The target is a bacterial methylated-DNA--protein-cysteine methyltransferase.

Target sequence: MTARFESPIGRMSVTSSDQGLCYVGLPRANGRGLEGWRRRHAIEESHTVGGDSNREAIEQIVSFLDGRRERFDLALDLRGTPFQIEVYEAVASIPYGERLSYGAIADCIGRPAAVRAVGMANGANPLPLIIPCHRVVGKDGQLQGYSGGLGLKRKLLAMESASVTRQGAFL

Starting binder sequence: MRRRRGRSFEEWARRMMRYFRVALYLPNEDSLEKAREEYKIGVTAREARFIDAMMDRILEYARRGEKITPEELKRIFEEELRKAL

A model of the two together, with the target as the first chain:
């Protein structure tokens, strides 16, 4: 089931299965991100306008973007190749306000030679924000890319750095 | 991280090794304490005690300004796992 909603960063979407949240669509995708992800996983979805079975995910995402939440507590249906899952679990371990390099992630999963493949997996992340792929940066702090665009990645990182407290950086 | 029901404690603990490896890259004690609290979200009391035990060991190294090698982390992990089983 897919729901669309307005957020502090624009119109977003969430898709859930009976196992949990499986896709988050960022505003810049214009719906094409969901279509691409659905094709790659050969998944047929029904579309529902507004909040329904996705209500908790929407509330937590909006709260995060408003700076009222630093962590998510959601059931996930994280899909991908075994390698992608290893990357996403390592990325999910990066605390709010912290950053790791692509090389550090490759090292953490025991595949230090796989830095480029880590970058590709990070870019294919179906659950941005929840799996914090925006916290993965280049060795010198360079932003290499982001599914929602580098402007959004920069703003998310700035929000997290400024908000050791309750301050909402994205509003 | 939310834990799925049906995994053995030992299996769950071995999946947590990736989290502890990520913790080794964190820059200071405050970041490590934040990671400790994040890692305990949605876990059982037994799981929380294991996370605390592991994070305490990592913090000991950080306080001494010492790095933990992958081999040292594995040794620490097996020691704490044995105590927790």
């Amino acid at each position: 089931m897919t729901a669309r909603f307005e957020s502090p960063i624009g119109r977003m979407s969430v898709t859930s299965s009976d196992q949990g949240l499986c896709y988050v669509g960022l505003p810049r995708a214009n719906g094409r991100g969901l279509e691409g992800w659905r094709r790659r996983h050969a998944i047929e979805e029904s579309h529902t306008v507004g909040g329904d079975s996705n209500r908790e995910a929407i509330e937590q995402i909006v709260s995060f973007l408003d700076g009222r939440r630093e962590r998510f507590d959601l059931a996930l249906d994280l899909r991908g190749t075994p390698f992608q899952i290893e990357v996403y679990e390592a990325v999910a371990s990066i605390p709010y306000g912290e950053r790791l390099s692509y090389g550090a992630i490759a090292d953490c999963i025991g595949r230090p030679a796989a830095v480029r493949a880590v970058g590709m997996a990070n870019g294919a992340n179906p659950l941005p924000l929840i799996i914090p792929c925006h916290r993965v940066v280049g060795k010198d702090g360079q932003l290499q890319g982001y599914s929602g665009g580098l402007g959004l990645k920069r703003k998310l990182l700035a929000m997290e750095s400024a908000s050791v407290t309750r301050q909402g950086a994205f509003l | 991280m939310r834990r799925r029901r049906g995994r053995s404690f030992e299996e769950w603990a071995r999946r947590m090794m990736r989290y502890f490896r990520v913790a080794l890259y964190l820059p200071n004690e405050d970041s490590l304490e934040k990671a400790r609290e994040e890692y305990k979200i949605g876990v059982t009391a037994r799981e929380a005690r294991f996370i605390d035990a592991m994070m305490d060991r990592i913090l000991e190294y950080a306080r001494r300004g010492e790095k933990i090698t992958p081999e040292e982390l594995k040794r620490i992990f097996e020691e704490e796992l044995r105590k927790a089983l």

Nothing here was measured: all structures and all effects on binding are a model's predictions.

## Mutant 1: V22I and L26Q

V22, in the binder's first helix, was nestled among target residues A90, S93, I94, L100 and C108. L26, in the following loop, lay against the target's P95 and E98. Relative to the starting design, V22I with L26Q was predicted to strongly disfavor complex formation.

The model could not place this mutant reliably, so there were no new contacts to read. Isoleucine may have crowded a site already filled by valine, or glutamine may have been too polar a partner for the proline ring. The two effects could not be separated, and neither replacement was kept.

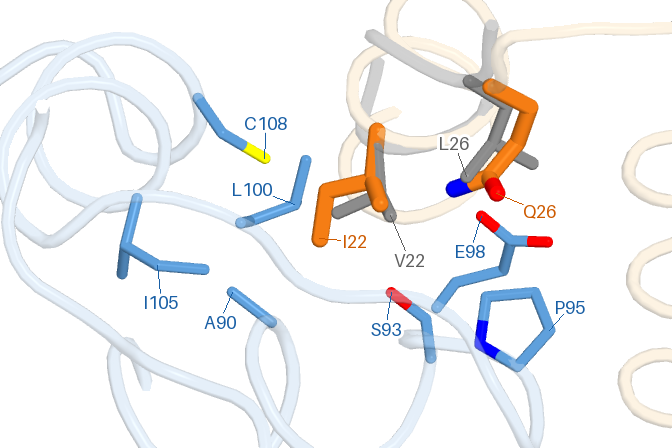
Close-up of V22I and L26Q near target residues A90, S93, P95, E98, L100 and C108, with old side chains in gray, new ones in orange and the target's residues in blue. These views use one predicted model apiece and draw its polar contacts as dashes; the text goes by what most predictions agree on, which may be fewer bonds.

## Mutant 2: K34F and E38L

Both positions lay in the binder's second helix. K34 formed a salt bridge with the target's E70 and rested on Y96, while E38 touched the target's R71 and P95. Each also hydrogen-bonded to the Y96 backbone. When K34F with E38L was evaluated for binding, the prediction was unfavorable.

F34 lay against the target's E70, R71, P95 and Y96, and L38 against R71 and S93. The salt bridge and both hydrogen bonds were gone, and binder R18 no longer packed against target E89. Hydrophobic contact probably failed to compensate for leaving charged and backbone groups without partners. The starting design stayed in place.

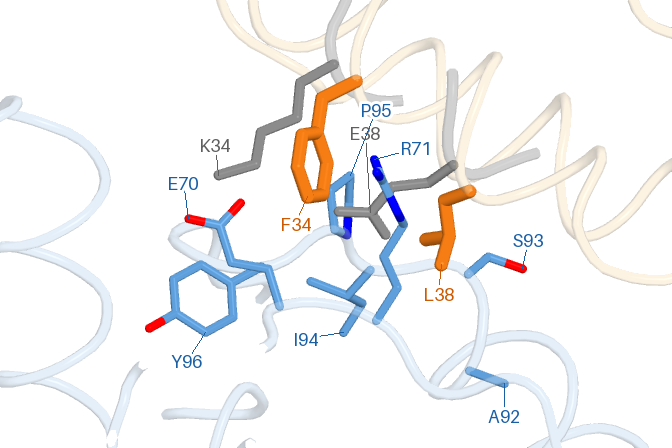
Close-up of K34F and E38L with target residues E70, R71, S93, P95 and Y96.

## Mutant 3: R15K and I41V

R15, in the first helix, made a salt bridge with the target's E89. I41, in the loop after the second helix, leaned on the target's R71. With R15K and I41V, the binder was predicted to bind more readily.

K15 found no lasting partner, and V41 retained the R71 contact. Binder E38 moved close to the like-charged target E70, and binder R21, Y25 and P27 each lost an interaction. The contacts did not explain the gain, but both replacements were carried forward in what was now the best design so far.

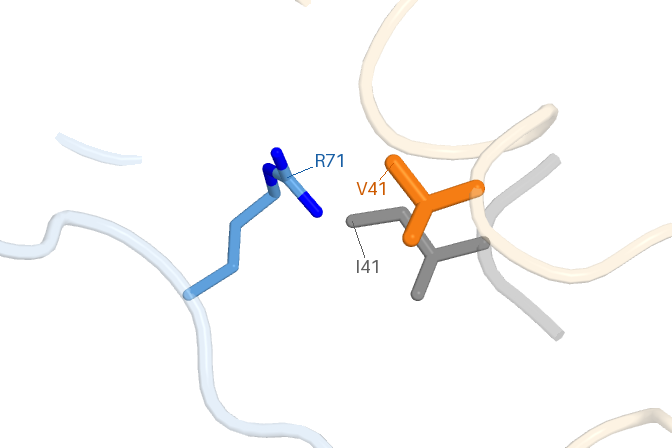
Close-up of I41V with target residue R71.

## Mutant 4: Y19H, V22F and K34R

In the first helix, Y19 rested on the target's S93, and V22 sat among A90, S93, I94 and L100. K34 by now only grazed the target's E70 and Y96. The mutant carrying Y19H, V22F and K34R was predicted to bind far less strongly than the best design so far.

No dependable binding geometry emerged. A phenyl ring in the enclosed space around V22 was a plausible cause, since the smaller step to isoleucine had also been part of a large loss. Neither mutant isolated that position, however. This combination was dropped.

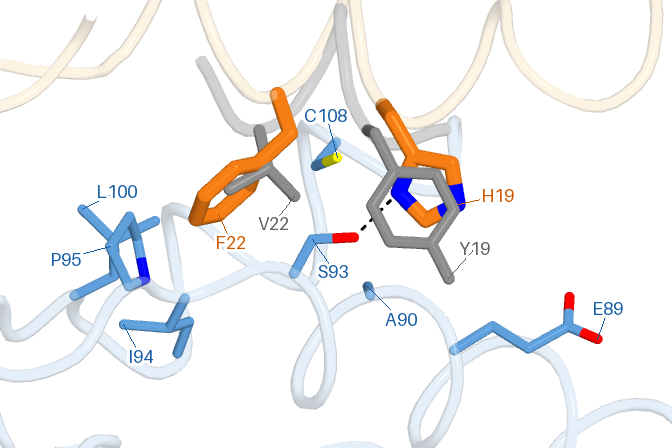
Close-up of V22F and Y19H with target residues A90, S93, I94, P95, L100 and C108.

## Mutant 5: Y25E

Y25, at the end of the first helix, spread across the target's L100, A104, D107 and C108. Once Y25E was in the sequence, the expected affinity was much lower.

The model gave no trustworthy complex, and this time a single replacement was responsible. Glutamate would have brought a negative charge onto a mostly nonpolar patch beside the acidic D107. Repulsion and the cost of stripping water from a carboxylate were likely reasons for the loss. Y25E was discarded.

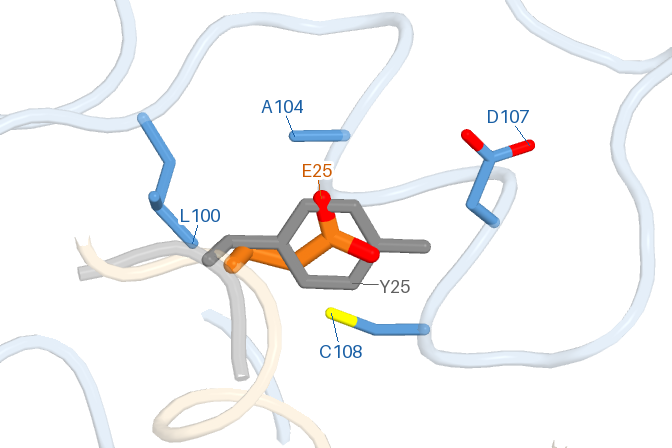
Close-up of Y25E with target residues L100, A104, D107 and C108.

## Mutant 6: Y19D, S31N and E38D

Y19 touched the target's S93, and S31, in the second helix, hydrogen-bonded to the target's E98. E38 lay near the target's E70, contacted R71 and P95, and hydrogen-bonded to the Y96 backbone. Against the best design so far, Y19D, S31N and E38D together appeared in the model to disfavor complex formation heavily.

The binder's placement was again too uncertain to interpret. Aspartate and asparagine are relatively poor helix formers, and all three replacements fell in helices. D19 also added negative charge facing a surface that carried the target's E89. Any of these could have contributed, and none of the replacements was kept.

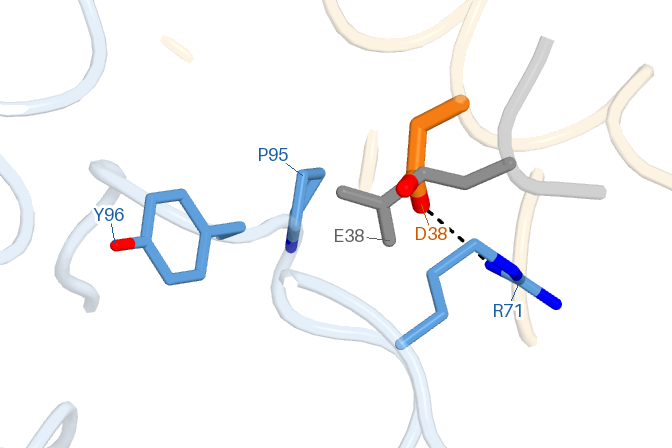
Close-up of E38D with target residues R71, P95 and Y96.

## Mutant 7: K34R

K34, in the second helix, still made only glancing contact with the target's E70 and Y96. K34R was assessed alone, and its computed effect on binding was favorable.

R34 formed a salt bridge with the target's E98 and reached V164. Elsewhere, binder R21 regained its contact with target C108, and binder Y25 its hydrogen bond to target D107. Arginine's longer reach and broad guanidinium group probably let it engage a carboxylate that lysine had missed. K34R was carried forward, and the result suggested that mutant 4 had suffered from its other replacements. A useful change can be masked by its companions.

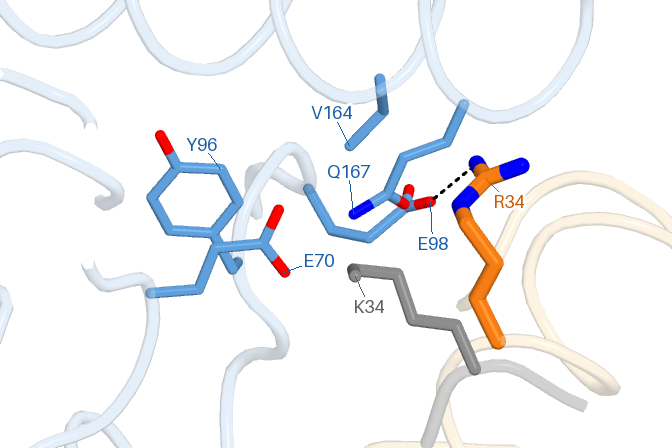
Close-up of K34R with target residues E70, Y96, E98, V164 and Q167.

## Mutant 8: R2E and R21W

R2, in the N-terminal loop, had formed a salt bridge with the target's D73 at the start but now had no stable partner. R21, in the first helix, lay against the target's C108. Given R2E and R21W, the modelled binder bound less readily.

W21 still touched C108 and E2 remained unengaged, so the contacts offered little explanation. The pair did remove two positive charges and add a negative one, which may have been a poor match for target acids such as D73 and D107. Both arginines were retained.

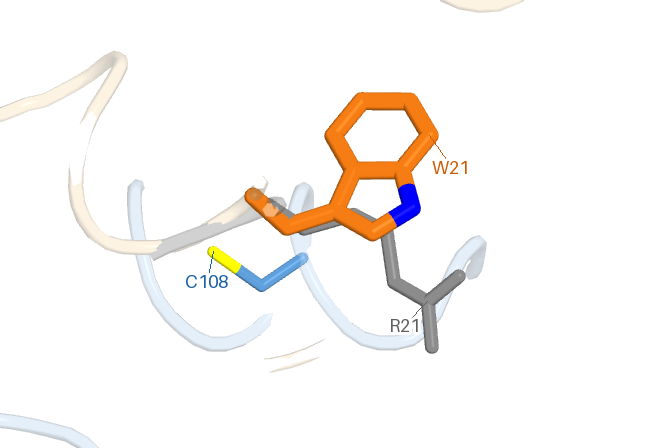
Close-up of R21W with target residue C108.

## Mutant 9: Y19A and Y25A

Y19 rested on the target's S93. Y25 covered the target's L100, A104 and C108 and hydrogen-bonded to D107. The mutant with Y19A and Y25A was computed to bind more strongly than the best design so far.

A19 just brushed S93, and A25 kept only L100. Along the same helix, binder R18 gained contacts with the target's A90 and I109, while V22 gained A90 and lost L100. Removing two bulky rings may have let the helix settle differently, helped by alanine's preference for helices. Neither replacement could be credited alone, and both were carried forward. Since the tyrosine proved dispensable here, the trouble with Y25E had probably been the added charge rather than the missing ring.

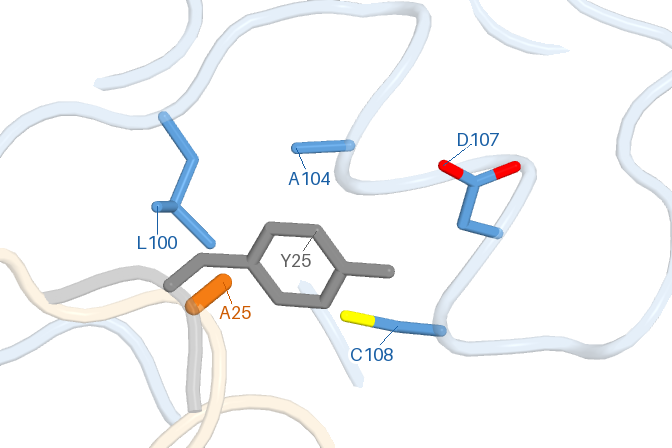
Close-up of Y25A with target residues L100, A104, D107 and C108.

## Mutant 10: S31A

S31, in the second helix, touched the target's E98 and donated a hydrogen bond to it. With S31A in place, the predicted affinity was essentially unchanged.

A31 kept the contact without the hydrogen bond. Binder P27 also came against E98, and binder R21 and R34 hydrogen-bonded to the backbones of target D107 and Y96, respectively. Either these gains offset the loss, or the serine's bond had been worth little. The replacement was not adopted at this step.

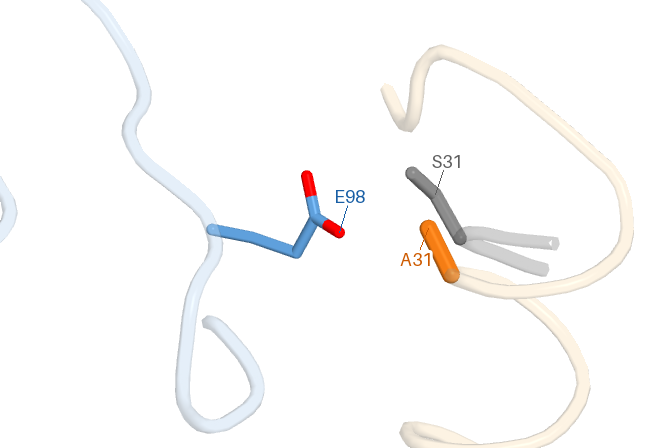
Close-up of S31A with target residue E98.

## Mutant 11: R5K, R18T and S31A

R5, in the N-terminal loop, had no consistent target contact. R18, in the first helix, stretched over the target's E86, E89, A90 and I109 and hydrogen-bonded to the C108 backbone. S31 was still bonded to the target's E98. Relative to the best design so far, R5K, R18T and S31A together were predicted to favor complex formation.

K5 stayed unengaged, T18 touched only A90, and A31 lay against E98. Binder E38 lost target P95, but the N-terminus joined the interface: M1 met the target's S93, and R2 formed a salt bridge with D73. This added contact may have helped, as may a compact threonine in place of a long, flexible arginine. Because S31A alone had been neutral, the gain probably required at least one of the other replacements. All three were carried forward.

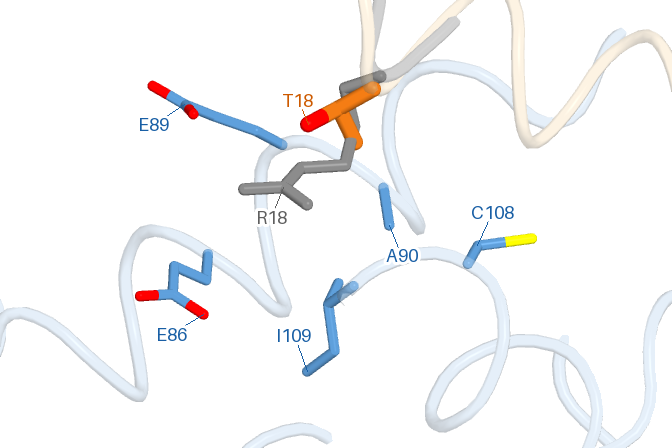
Close-up of R18T with target residues E86, E89, A90, C108 and I109.

## Mutant 12: D30E, E37A and E38S

All three positions lay in the second helix. D30 had no regular target partner, while E37 and E38 both lay against the target's R71. The combination of D30E, E37A and E38S was evaluated, and the predicted effect on binding was neutral.

E30 made no lasting contact, A37 only skimmed R71, and S38 still touched it. Binder M1 lost target S93. Neither glutamate had been forming a salt bridge with R71, which may explain why their charges were dispensable. The best design so far was left as it was.

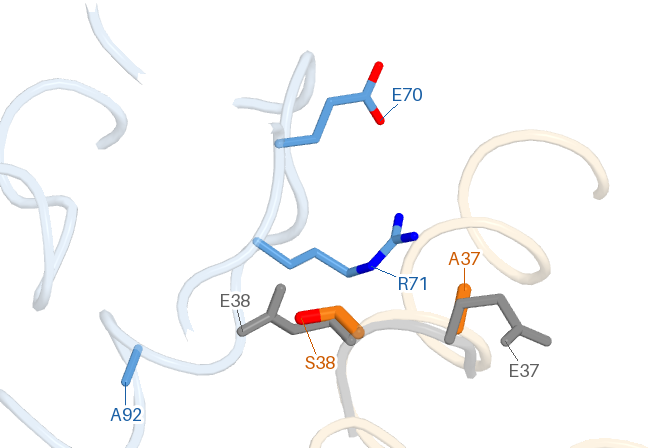
Close-up of E38S and E37A with target residues E70, R71 and A92.

## Mutant 13: K15R

K15, in the first helix, had no persistent contact with the target. With K15R restoring the original residue, the binder was expected to bind about as before.

R15 recovered its salt bridge with the target's E89, and binder E38 touched target P95 again. An ion pair exposed to solvent often earns little, because water already satisfies both charges, and that may have applied here. The result also hinted that I41V had mattered in mutant 3, although the surrounding sequence had since changed. K15 stayed.

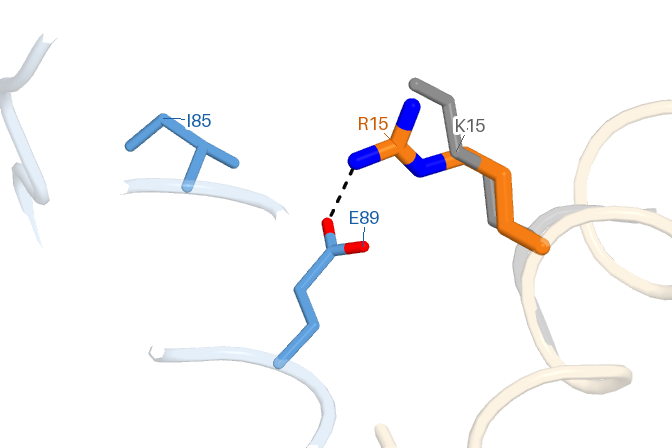
Close-up of K15R with target residues I85 and E89.

## Mutant 14: K15R and E38S

K15 was unengaged, and E38 rested against the target's R71. The mutant combining K15R and E38S was modelled to bind about as strongly as the best design so far.

R15 again paired with the target's E89, and S38 maintained the contact with R71. Comparison with mutant 13 isolated E38S and suggested that a small polar residue served as well as glutamate in this setting. Neither replacement was taken up.

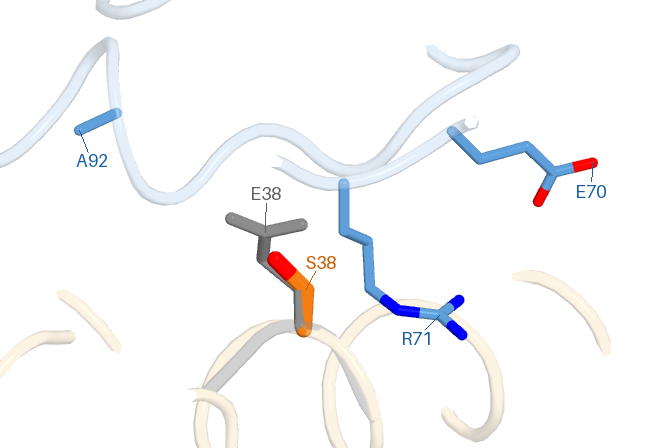
Close-up of E38S with target residues E70, R71 and A92.

## Mutant 15: L26Q and E38D

L26, in the loop between the helices, lay on the target's P95 and E98, and E38 touched the target's R71. Once L26Q and E38D were introduced, the predicted affinity was lower.

Q26 kept P95 but lost E98, while D38 stayed against R71 and gained a salt bridge with it. The new ion pair was not enough to prevent a loss. Weaker nonpolar packing at position 26 was a plausible cause, as was aspartate's cost to the helix. Both replacements had also appeared in earlier unfavorable mutants, but neither was ever tried alone. Both were dropped.

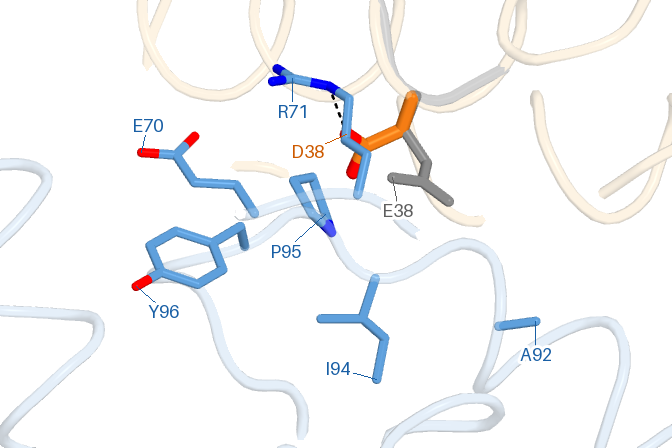
Close-up of E38D with target residues E70, R71, A92, I94, P95 and Y96.

## The resulting design

Mutant 11 was the best design overall. It carried R5K, R15K, R18T, Y19A, Y25A, S31A, K34R and I41V, and it was predicted to bind far better than the starting design, with a confidently modelled interface.

Final binder sequence: MRRRKGRSFEEWARKMMTAFRVALALPNEDALERAREEYKVGVTAREARFIDAMMDRILEYARRGEKITPEELKRIFEEELRKAL

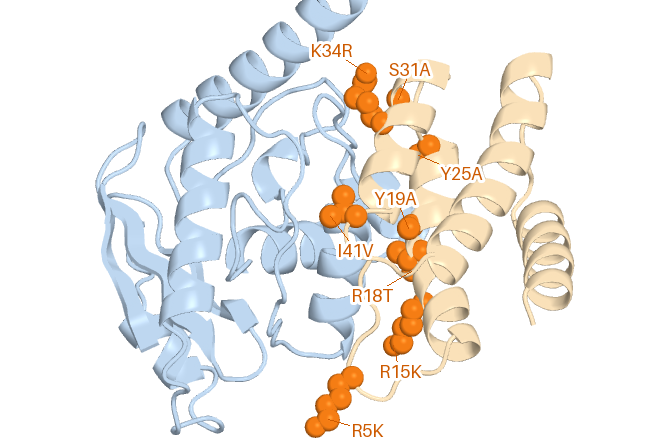
The whole final complex, with the target in pale blue, the binder in pale orange and the side chains that differ from the start as orange spheres.

## What the predictions favored

Along the binder's first helix, the predictions favored compact side chains. V22 sat centrally against the target's A90, S93, I94 and C108, flanked by T18 on A90 and A25 on L100, with a small alanine at position 19. Just beyond the helix, nonpolar L26 covered the target's P95 and E98.

Around that core, the favored designs used arginines. R34 had the clearest support, pairing with the target's E98, hydrogen-bonding to the Y96 backbone and touching V164. Binder R2 paired with target D73, and R21 lay on C108. Binder Y39 hydrogen-bonded to the target's S93 backbone and V41 met R71 and D73, although the separate contributions of these two were not established. Position 15 accepted lysine or arginine, position 31 serine or alanine, and position 38 glutamate or serine.

The clearest thing to avoid was glutamate at position 25. On the less certain evidence of combined replacements, the predictions also disfavored larger residues at 22, glutamine at 26, aspartate at 19 or 38, hydrophobic residues at 34 and 38 together, and the joint loss of R2 and R21. Overall, they favored a close fit of small residues with well-placed positive charges around it, while an extra salt bridge did not by itself make a better design.